# Side-chain swaps in a nanobody against a Sel1 repeat protein

A tryptophan stands in a loop of the binding site, among helices that display leucines, isoleucines and a scattering of charged side chains. The target is a Sel1 repeat family protein from Nitrospiraceae, possibly a single domain of it, and the binder is a 120-residue nanobody.

Target sequence: MPQDYVQARQWYEKAAIQGDESAQYNLGLLYANGWGVPQDYVQARQWFEKAAVQRDAKAQHSLGLLYAKGQGVSQDFVQAYMWYSLAIANGEKEGAIIRDALVKRMTPAQIAEAQKRAREWKPKTNAQRPTP

Starting nanobody: QVQLQESGGGLVQAGGSLRLSCAASGSLFGLLYMDWDRQAPGKQRELVATILIYDVTKYADSVKGRFTISRDNAKNTVYLQMNSLKPEDTAVYYCNAAILIGGGRRRQYWGQGTQVTVSS

Structure prediction before any mutation:
């Protein structure tokens, strides 16, 4: 039997609710693309945020994309640059192409603020799976 | 997942214009950039133009000032406006998209190509 996106979503939901950051990222992707659910960038952002604060680099990059485009959140290039920088530091090095291109849309003060936020950013500790 | 379909190629006289279209089906979430490449008979494929998600564009020196890449996000379509065409622009033109897939890796998706022939 071919697997479908609805079944994949149900499995990701179970793990995502329990704090699994990979499942949270994948659930965000399903909402961002409308796979197995109606497309919903607000839901995508919320799930990407949960994974991003746990240092999931793919989710950090995806959250940066949402801020850069203003999808599911008001457009914010400072936040986008910060999240791209964190994702790059955590292994999404190909994202440097996009972050460096974003500079053409930003002032030096915005870039400095985004860099400061990336340096001062702390991952969420104990935001893992629920104990009960 | 992502499929790209080029259109708009054809035969045109030197000095003429063509507009190529690349329609994407599926979601382009995670898109890094889209390119137009071309390949003339017996030659290596070469990059012609790039557009990033912030509409930052780059061009091969051989086409600067004559070609313009643009995007219509509502239609998930990228265009290549080709003006002042020359016989050396004759090639199959390919659209491609680079999408970030995690783990520091990206995946390229390619269209089937569209023929552009510029006669003297």
């Amino acid at each position: 039997m071919p697997q479908d996106y609805v079944q994949a979503r149900q499995w990701y939901e179970k793990a995502a609710i329990q704090g699994d950051e990979s499942a949270q990222y994948n659930l965000g992707l399903l909402y961002a693309n409308g796979w197995g659910v109606p497309q919903d960038y607000v839901q995508a952002r919320q799930w990407f945020e949960k994974a991003a604060v746990q240092r999931d680099a793919k989710a950090q990059h995806s959250l940066g994309l949402l801020y850069a485009k203003g999808q599911g959140v008001s457009q914010d290039f400072v936040q986008a640059y910060m999240w791209y920088s964190l994702a790059i530091a955590n292994g999404e090095k190909e994202g440097a192409i996009i972050r460096d291109a974003l500079v053409k849309r930003m002032t030096p003060a915005q870039i400095a603020e985004a860099q400061k936020r990336a340096r001062e950013w702390k991952p969420k500790t104990n935001a893992q799976r629920p104990t009960p | 997942q992502v499929q790209l379909q080029e259109s708009g190629g054809g035969l045109v006289q030197a000095g003429g214009s063509l507009r190529l279209s690349c329609a994407a089906s599926g979601s382009l979430f995670g898109l890094l950039y889209m390119d137009w490449d071309r390949q003339a008979p017996g030659k290596q494929r070469e990059l012609v133009a790039t557009i990033l998600i912030y509409d930052v564009t780059k061009y091969a020196d051989s086409v600067k000032g004559r070609f313009t890449i643009s995007r219509d996000n509502a239609k998930n379509t990228v265009y290549l406006q080709m003006n002042s065409l020359k016989p050396e622009d004759t090639a199959v033109y390919y659209c491609n998209a680079a999408i970030l897939i995690g783990g520091g890796r990206r995946r390229q998706y390619w269209g089937q190509g569209t023929q552009v022939t510029v006669s003297s």

Every structure and change in binding described here comes from computation, and none has been measured. Residues are numbered sequentially along each chain, without an antibody numbering scheme. Each candidate carries one swap in the nanobody and is compared with the parent sequence, the best design up to that point.

## G30M

G30, in the binder's CDR1, only grazes target L65. Methionine here is predicted to strengthen binding greatly, and the candidate becomes the parent sequence.

M30 rests against target H61, while binder S27 loses its hydrogen bond to target N33. The flexible, nonpolar side chain probably covers surface that glycine leaves bare, more than repaying that loss.

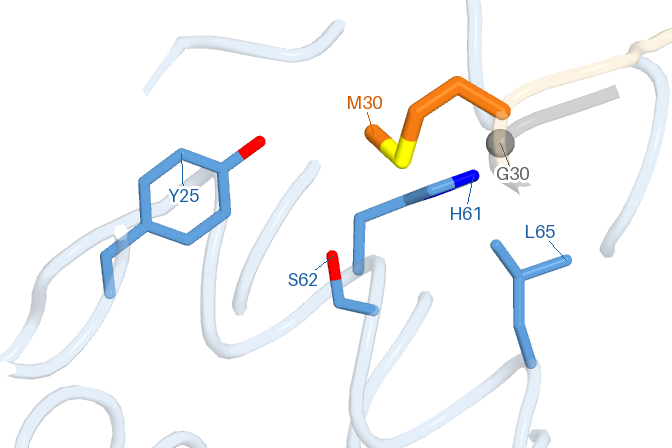
G30M near target Y25, H61, S62 and L65, with the old side chain gray, the new one orange and target residues blue. Each close-up shows one of several predicted models, with close polar atoms joined by dashes; the text counts only contacts that most of the models share.

## L32Y

Also in CDR1, L32 lies against target I98. With tyrosine in its place, the candidate ranks far lower.

Y32 touches target I97 and I98 and hydrogen-bonds to E94, including its backbone. However, binder Y33 loses target I97, and binder L52 loses I97 and A101. The larger ring seems to make its own contacts at its neighbors' expense, so leucine stays.

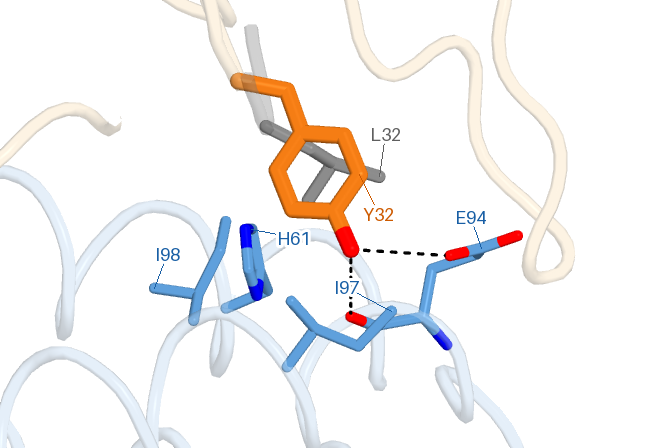
L32Y with target H61, E94, I97 and I98.

## L52F

L52, in CDR2, meets target I97 and A101. Swapping it for phenylalanine leaves the modelled interface about as good as before, and the parent sequence is kept.

F52 touches the same residues, and binder R106 gains a contact with I97. This nonpolar patch apparently accepts either side chain without rewarding the extra bulk.

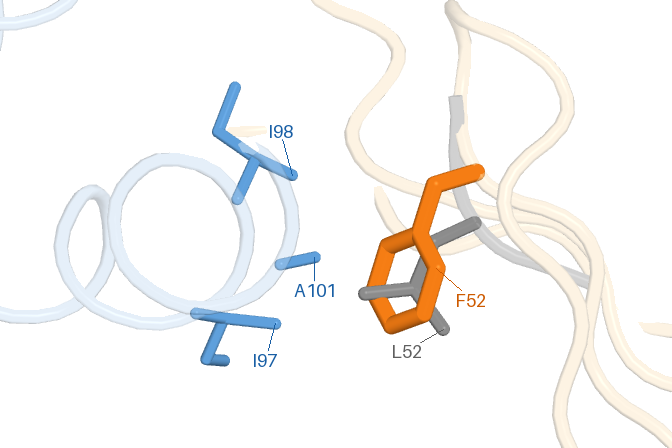
L52F with target I97, I98 and A101.

## Y54K

Y54 of CDR2 nestles among target A68, Y84, I98, A101 and L102. It hydrogen-bonds to Y84 and makes a backbone hydrogen bond with R105. The lysine candidate is expected to be a much weaker binder.

The model cannot place it on the target with confidence, so its contacts are unknown. Lysine presumably replaces the broad ring poorly and brings a charge into largely nonpolar surroundings.

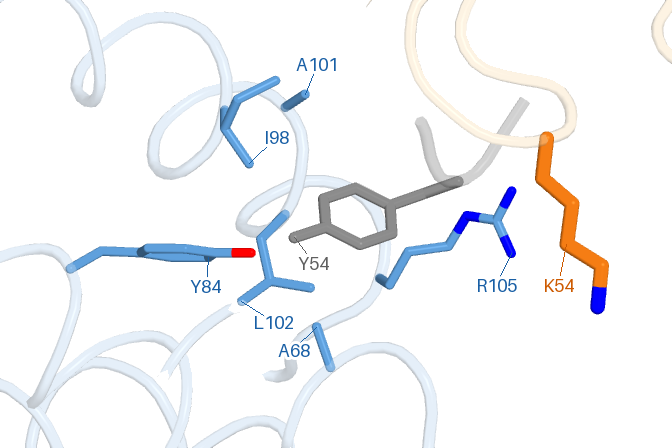
Y54K laid onto the parent's pose, with target A68, Y84, I98, A101, L102 and R105.

## L52R

Here arginine replaces the CDR2 leucine that contacts target I97 and A101. The modelled interface deteriorates sharply.

R52 only brushes I97. Binder Y33 also loses I97, and binder V56 loses target A101 and K104. New contacts, from binder M30 to target K58 and binder I53 to target L65, do not compensate. Since phenylalanine is tolerated, charge is a likelier cause than size alone.

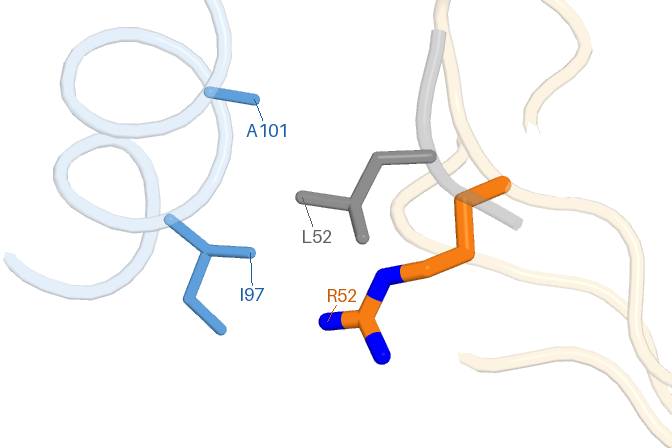
L52R with target I97 and A101.

## G103I

G103, in CDR3, makes a backbone hydrogen bond with E92 in a target loop. The isoleucine candidate is inferior by the score.

I103 leans on target K58 and G91, but the hydrogen bond is gone, and binder L52 loses target I97. A branched side chain restricts the backbone and may prevent the shape that glycine adopts here.

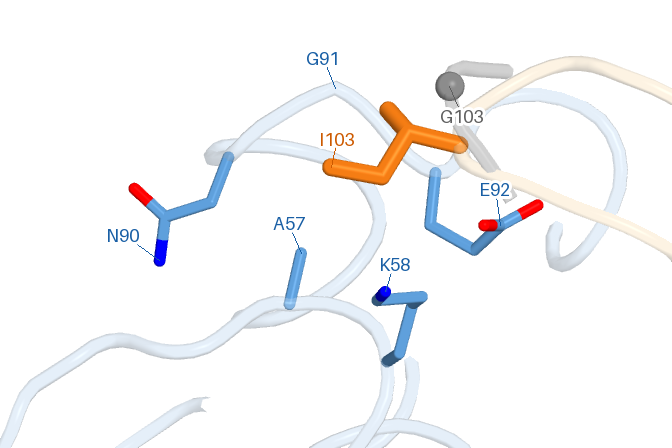
G103I with target A57, K58, N90, G91 and E92.

## G104Y

The backbone of G104, also in CDR3, hydrogen-bonds to the backbone of target G91 and to E92. Tyrosine is predicted to weaken binding.

Y104 lies against target K93 and retains neither bond. A close approach between the loops appears to be worth more than an added aromatic contact.

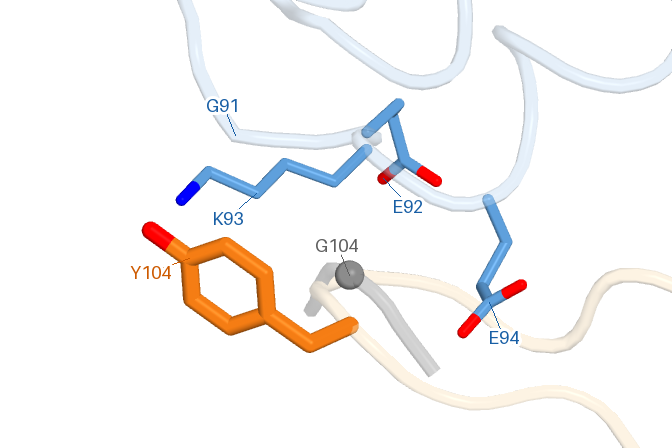
G104Y with target G91, E92, K93 and E94.

## Y33R

In the parent sequence, Y33 of CDR1 rests on target I97. Changing it to arginine makes the candidate rank far lower.

R33 finds no stable partner on the target. Binder L32 picks up target E94 and binder I53 picks up K69, but binder G104 loses its hydrogen bond to E92. A charged side chain is probably a poor substitute for a ring against isoleucine.

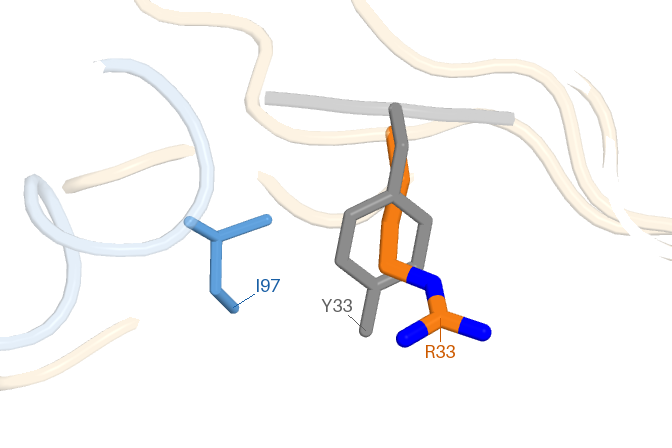
Y33R with target I97.

## R106Y

R106, in CDR3, lies along target E94 and forms a salt bridge with it. With tyrosine, a much weaker binder is expected.

Y106 still touches E94, but a neutral ring cannot form the salt bridge. The pairing of opposite charges is therefore likely to be this position's main contribution.

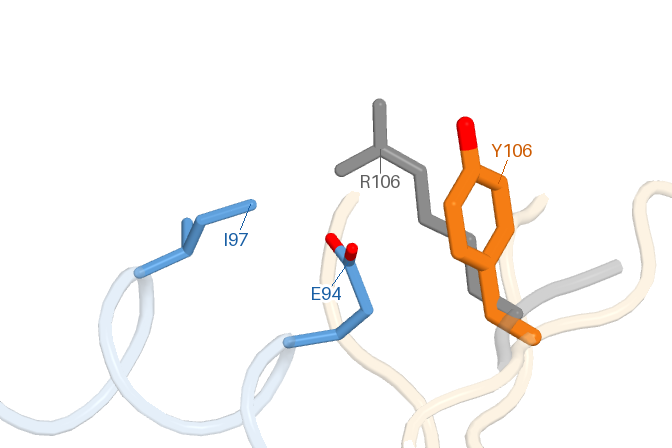
R106Y with target E94 and I97.

## F29N

Binder F29, in CDR1, sits in a mostly hydrophobic pocket lined by target L29, A32, F48, S62, L65 and L66. Asparagine is predicted to weaken binding severely.

N29 keeps only target L29 from that set and adds a hydrogen bond to target N33. Binder V56 also loses target A101. The small polar amide presumably leaves much of the pocket empty, a cost the new bond cannot cover.

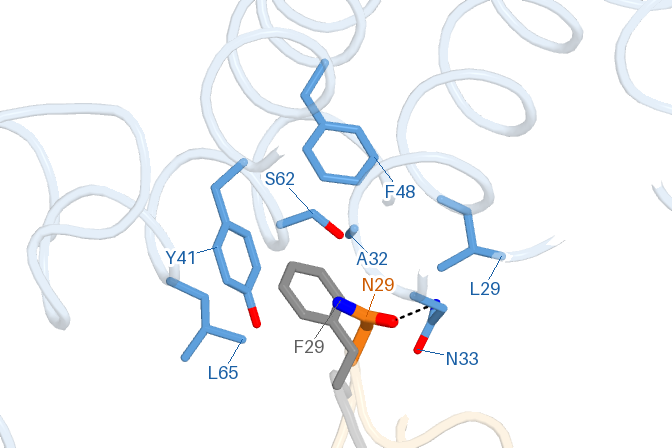
F29N with target L29, A32, N33, Y41, F48, S62 and L65.

## G102L

G102 of CDR3 makes only glancing contact with target K58 and E92. Once it becomes leucine, the candidate is far inferior by the score.

No reliable pose emerges, and such light original contacts do not explain the size of the drop. The loop may need glycine's flexibility, or there may be no room for a side chain.

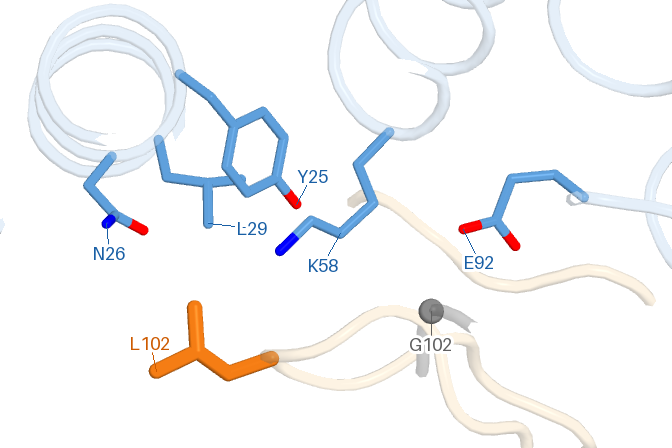
G102L laid onto the parent's pose, with target Y25, N26, L29, K58 and E92.

## F29S

Serine now replaces the CDR1 phenylalanine held among target L29, A32, F48, S62, L65 and L66. This candidate ranks far lower.

Its position on the target is too uncertain to assign contacts. Like asparagine, serine is small and polar, which suggests that the pocket needs nonpolar bulk.

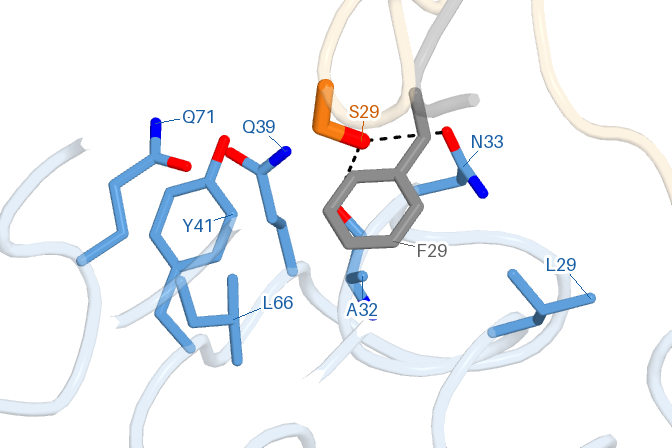
F29S with target L29, A32, N33, Q39, Y41, L66 and Q71.

## I53F

I53, in CDR2, touches target I98. Phenylalanine leaves predicted binding essentially unchanged, and the swap is not carried forward.

F53 keeps I98 and also reaches target K69. There seems to be room for a ring, although the added contact brings no clear benefit.

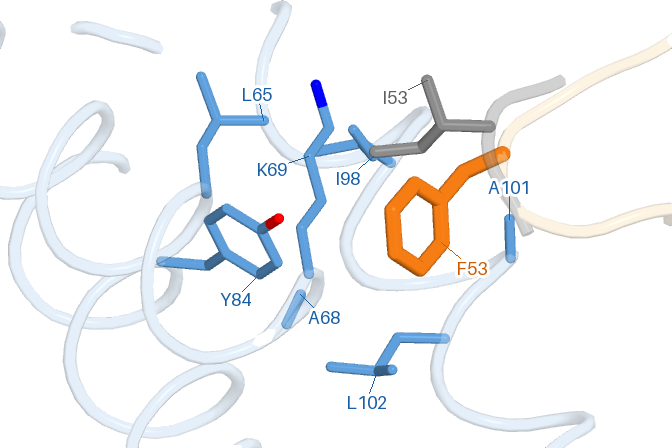
I53F with target L65, A68, K69, Y84, I98, A101 and L102.

## Y33F

This swap removes the hydroxyl from the CDR1 tyrosine that rests on target I97. The modelled interface improves, and the candidate becomes the parent sequence, carrying both G30M and Y33F.

F33 touches I97 just as tyrosine does, so the contacts alone do not explain the gain. Together with the arginine result, it suggests a preference for a nonpolar ring, perhaps because the hydroxyl gives up water without finding a partner.

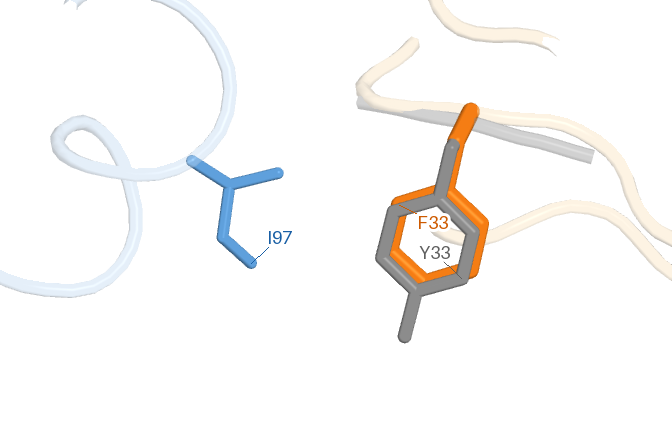
Y33F with target I97.

## F29S with F33 present

In the new parent sequence, binder F29 contacts target L29, A32, Y41, F48, S62, L65 and L66. Serine at this position is predicted to weaken binding drastically.

Again the model finds no dependable pose. The gain at binder position 33 evidently cannot make up for removing the ring from this pocket.

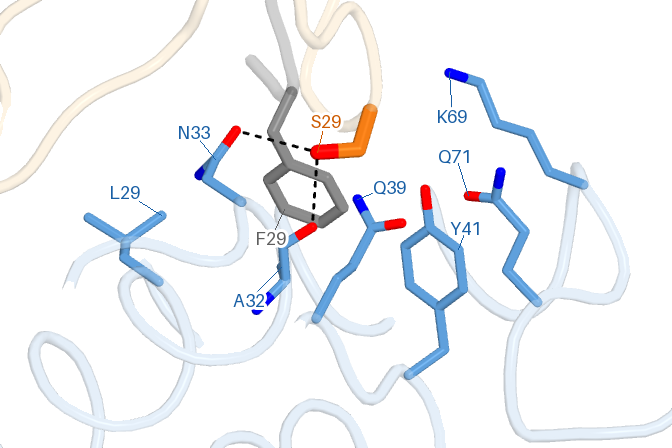
F29S in the F33 background, with target L29, A32, N33, Q39, Y41, K69 and Q71.

## The resulting design

The best design overall carries G30M and Y33F. It ranks far higher than the starting nanobody, and its predicted interface is of moderate confidence.

Final nanobody: QVQLQESGGGLVQAGGSLRLSCAASGSLFMLLFMDWDRQAPGKQRELVATILIYDVTKYADSVKGRFTISRDNAKNTVYLQMNSLKPEDTAVYYCNAAILIGGGRRRQYWGQGTQVTVSS

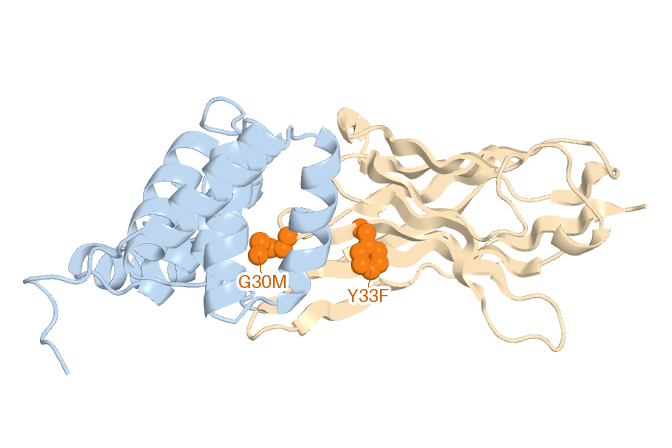
The whole final complex, with the target pale blue, the binder pale orange and the changed side chains, M30 and F33, as orange spheres.

## What this target wants from a binder

The predictions favor two aromatic anchors: binder F29 in the pocket around target F48, L65 and L66, and binder Y54 beside target Y84, I98 and L102. Small polar residues at the first and lysine at the second are strongly disfavored.

Around these anchors, the model prefers nonpolar side chains. Methionine at binder position 30 covers target H61, while F33 and L32 meet target I97 and I98. Binder positions 52 and 53 tolerate phenylalanine without gaining from it. Tyrosine at 32 and arginine at 33 or 52 are best avoided.

In CDR3, the predictions favor keeping R106 for its salt bridge with target E94, and glycines at 102 to 104, where the binder's backbone approaches target G91 and E92. Bulky replacements there rank lower, even when they make new contacts of their own.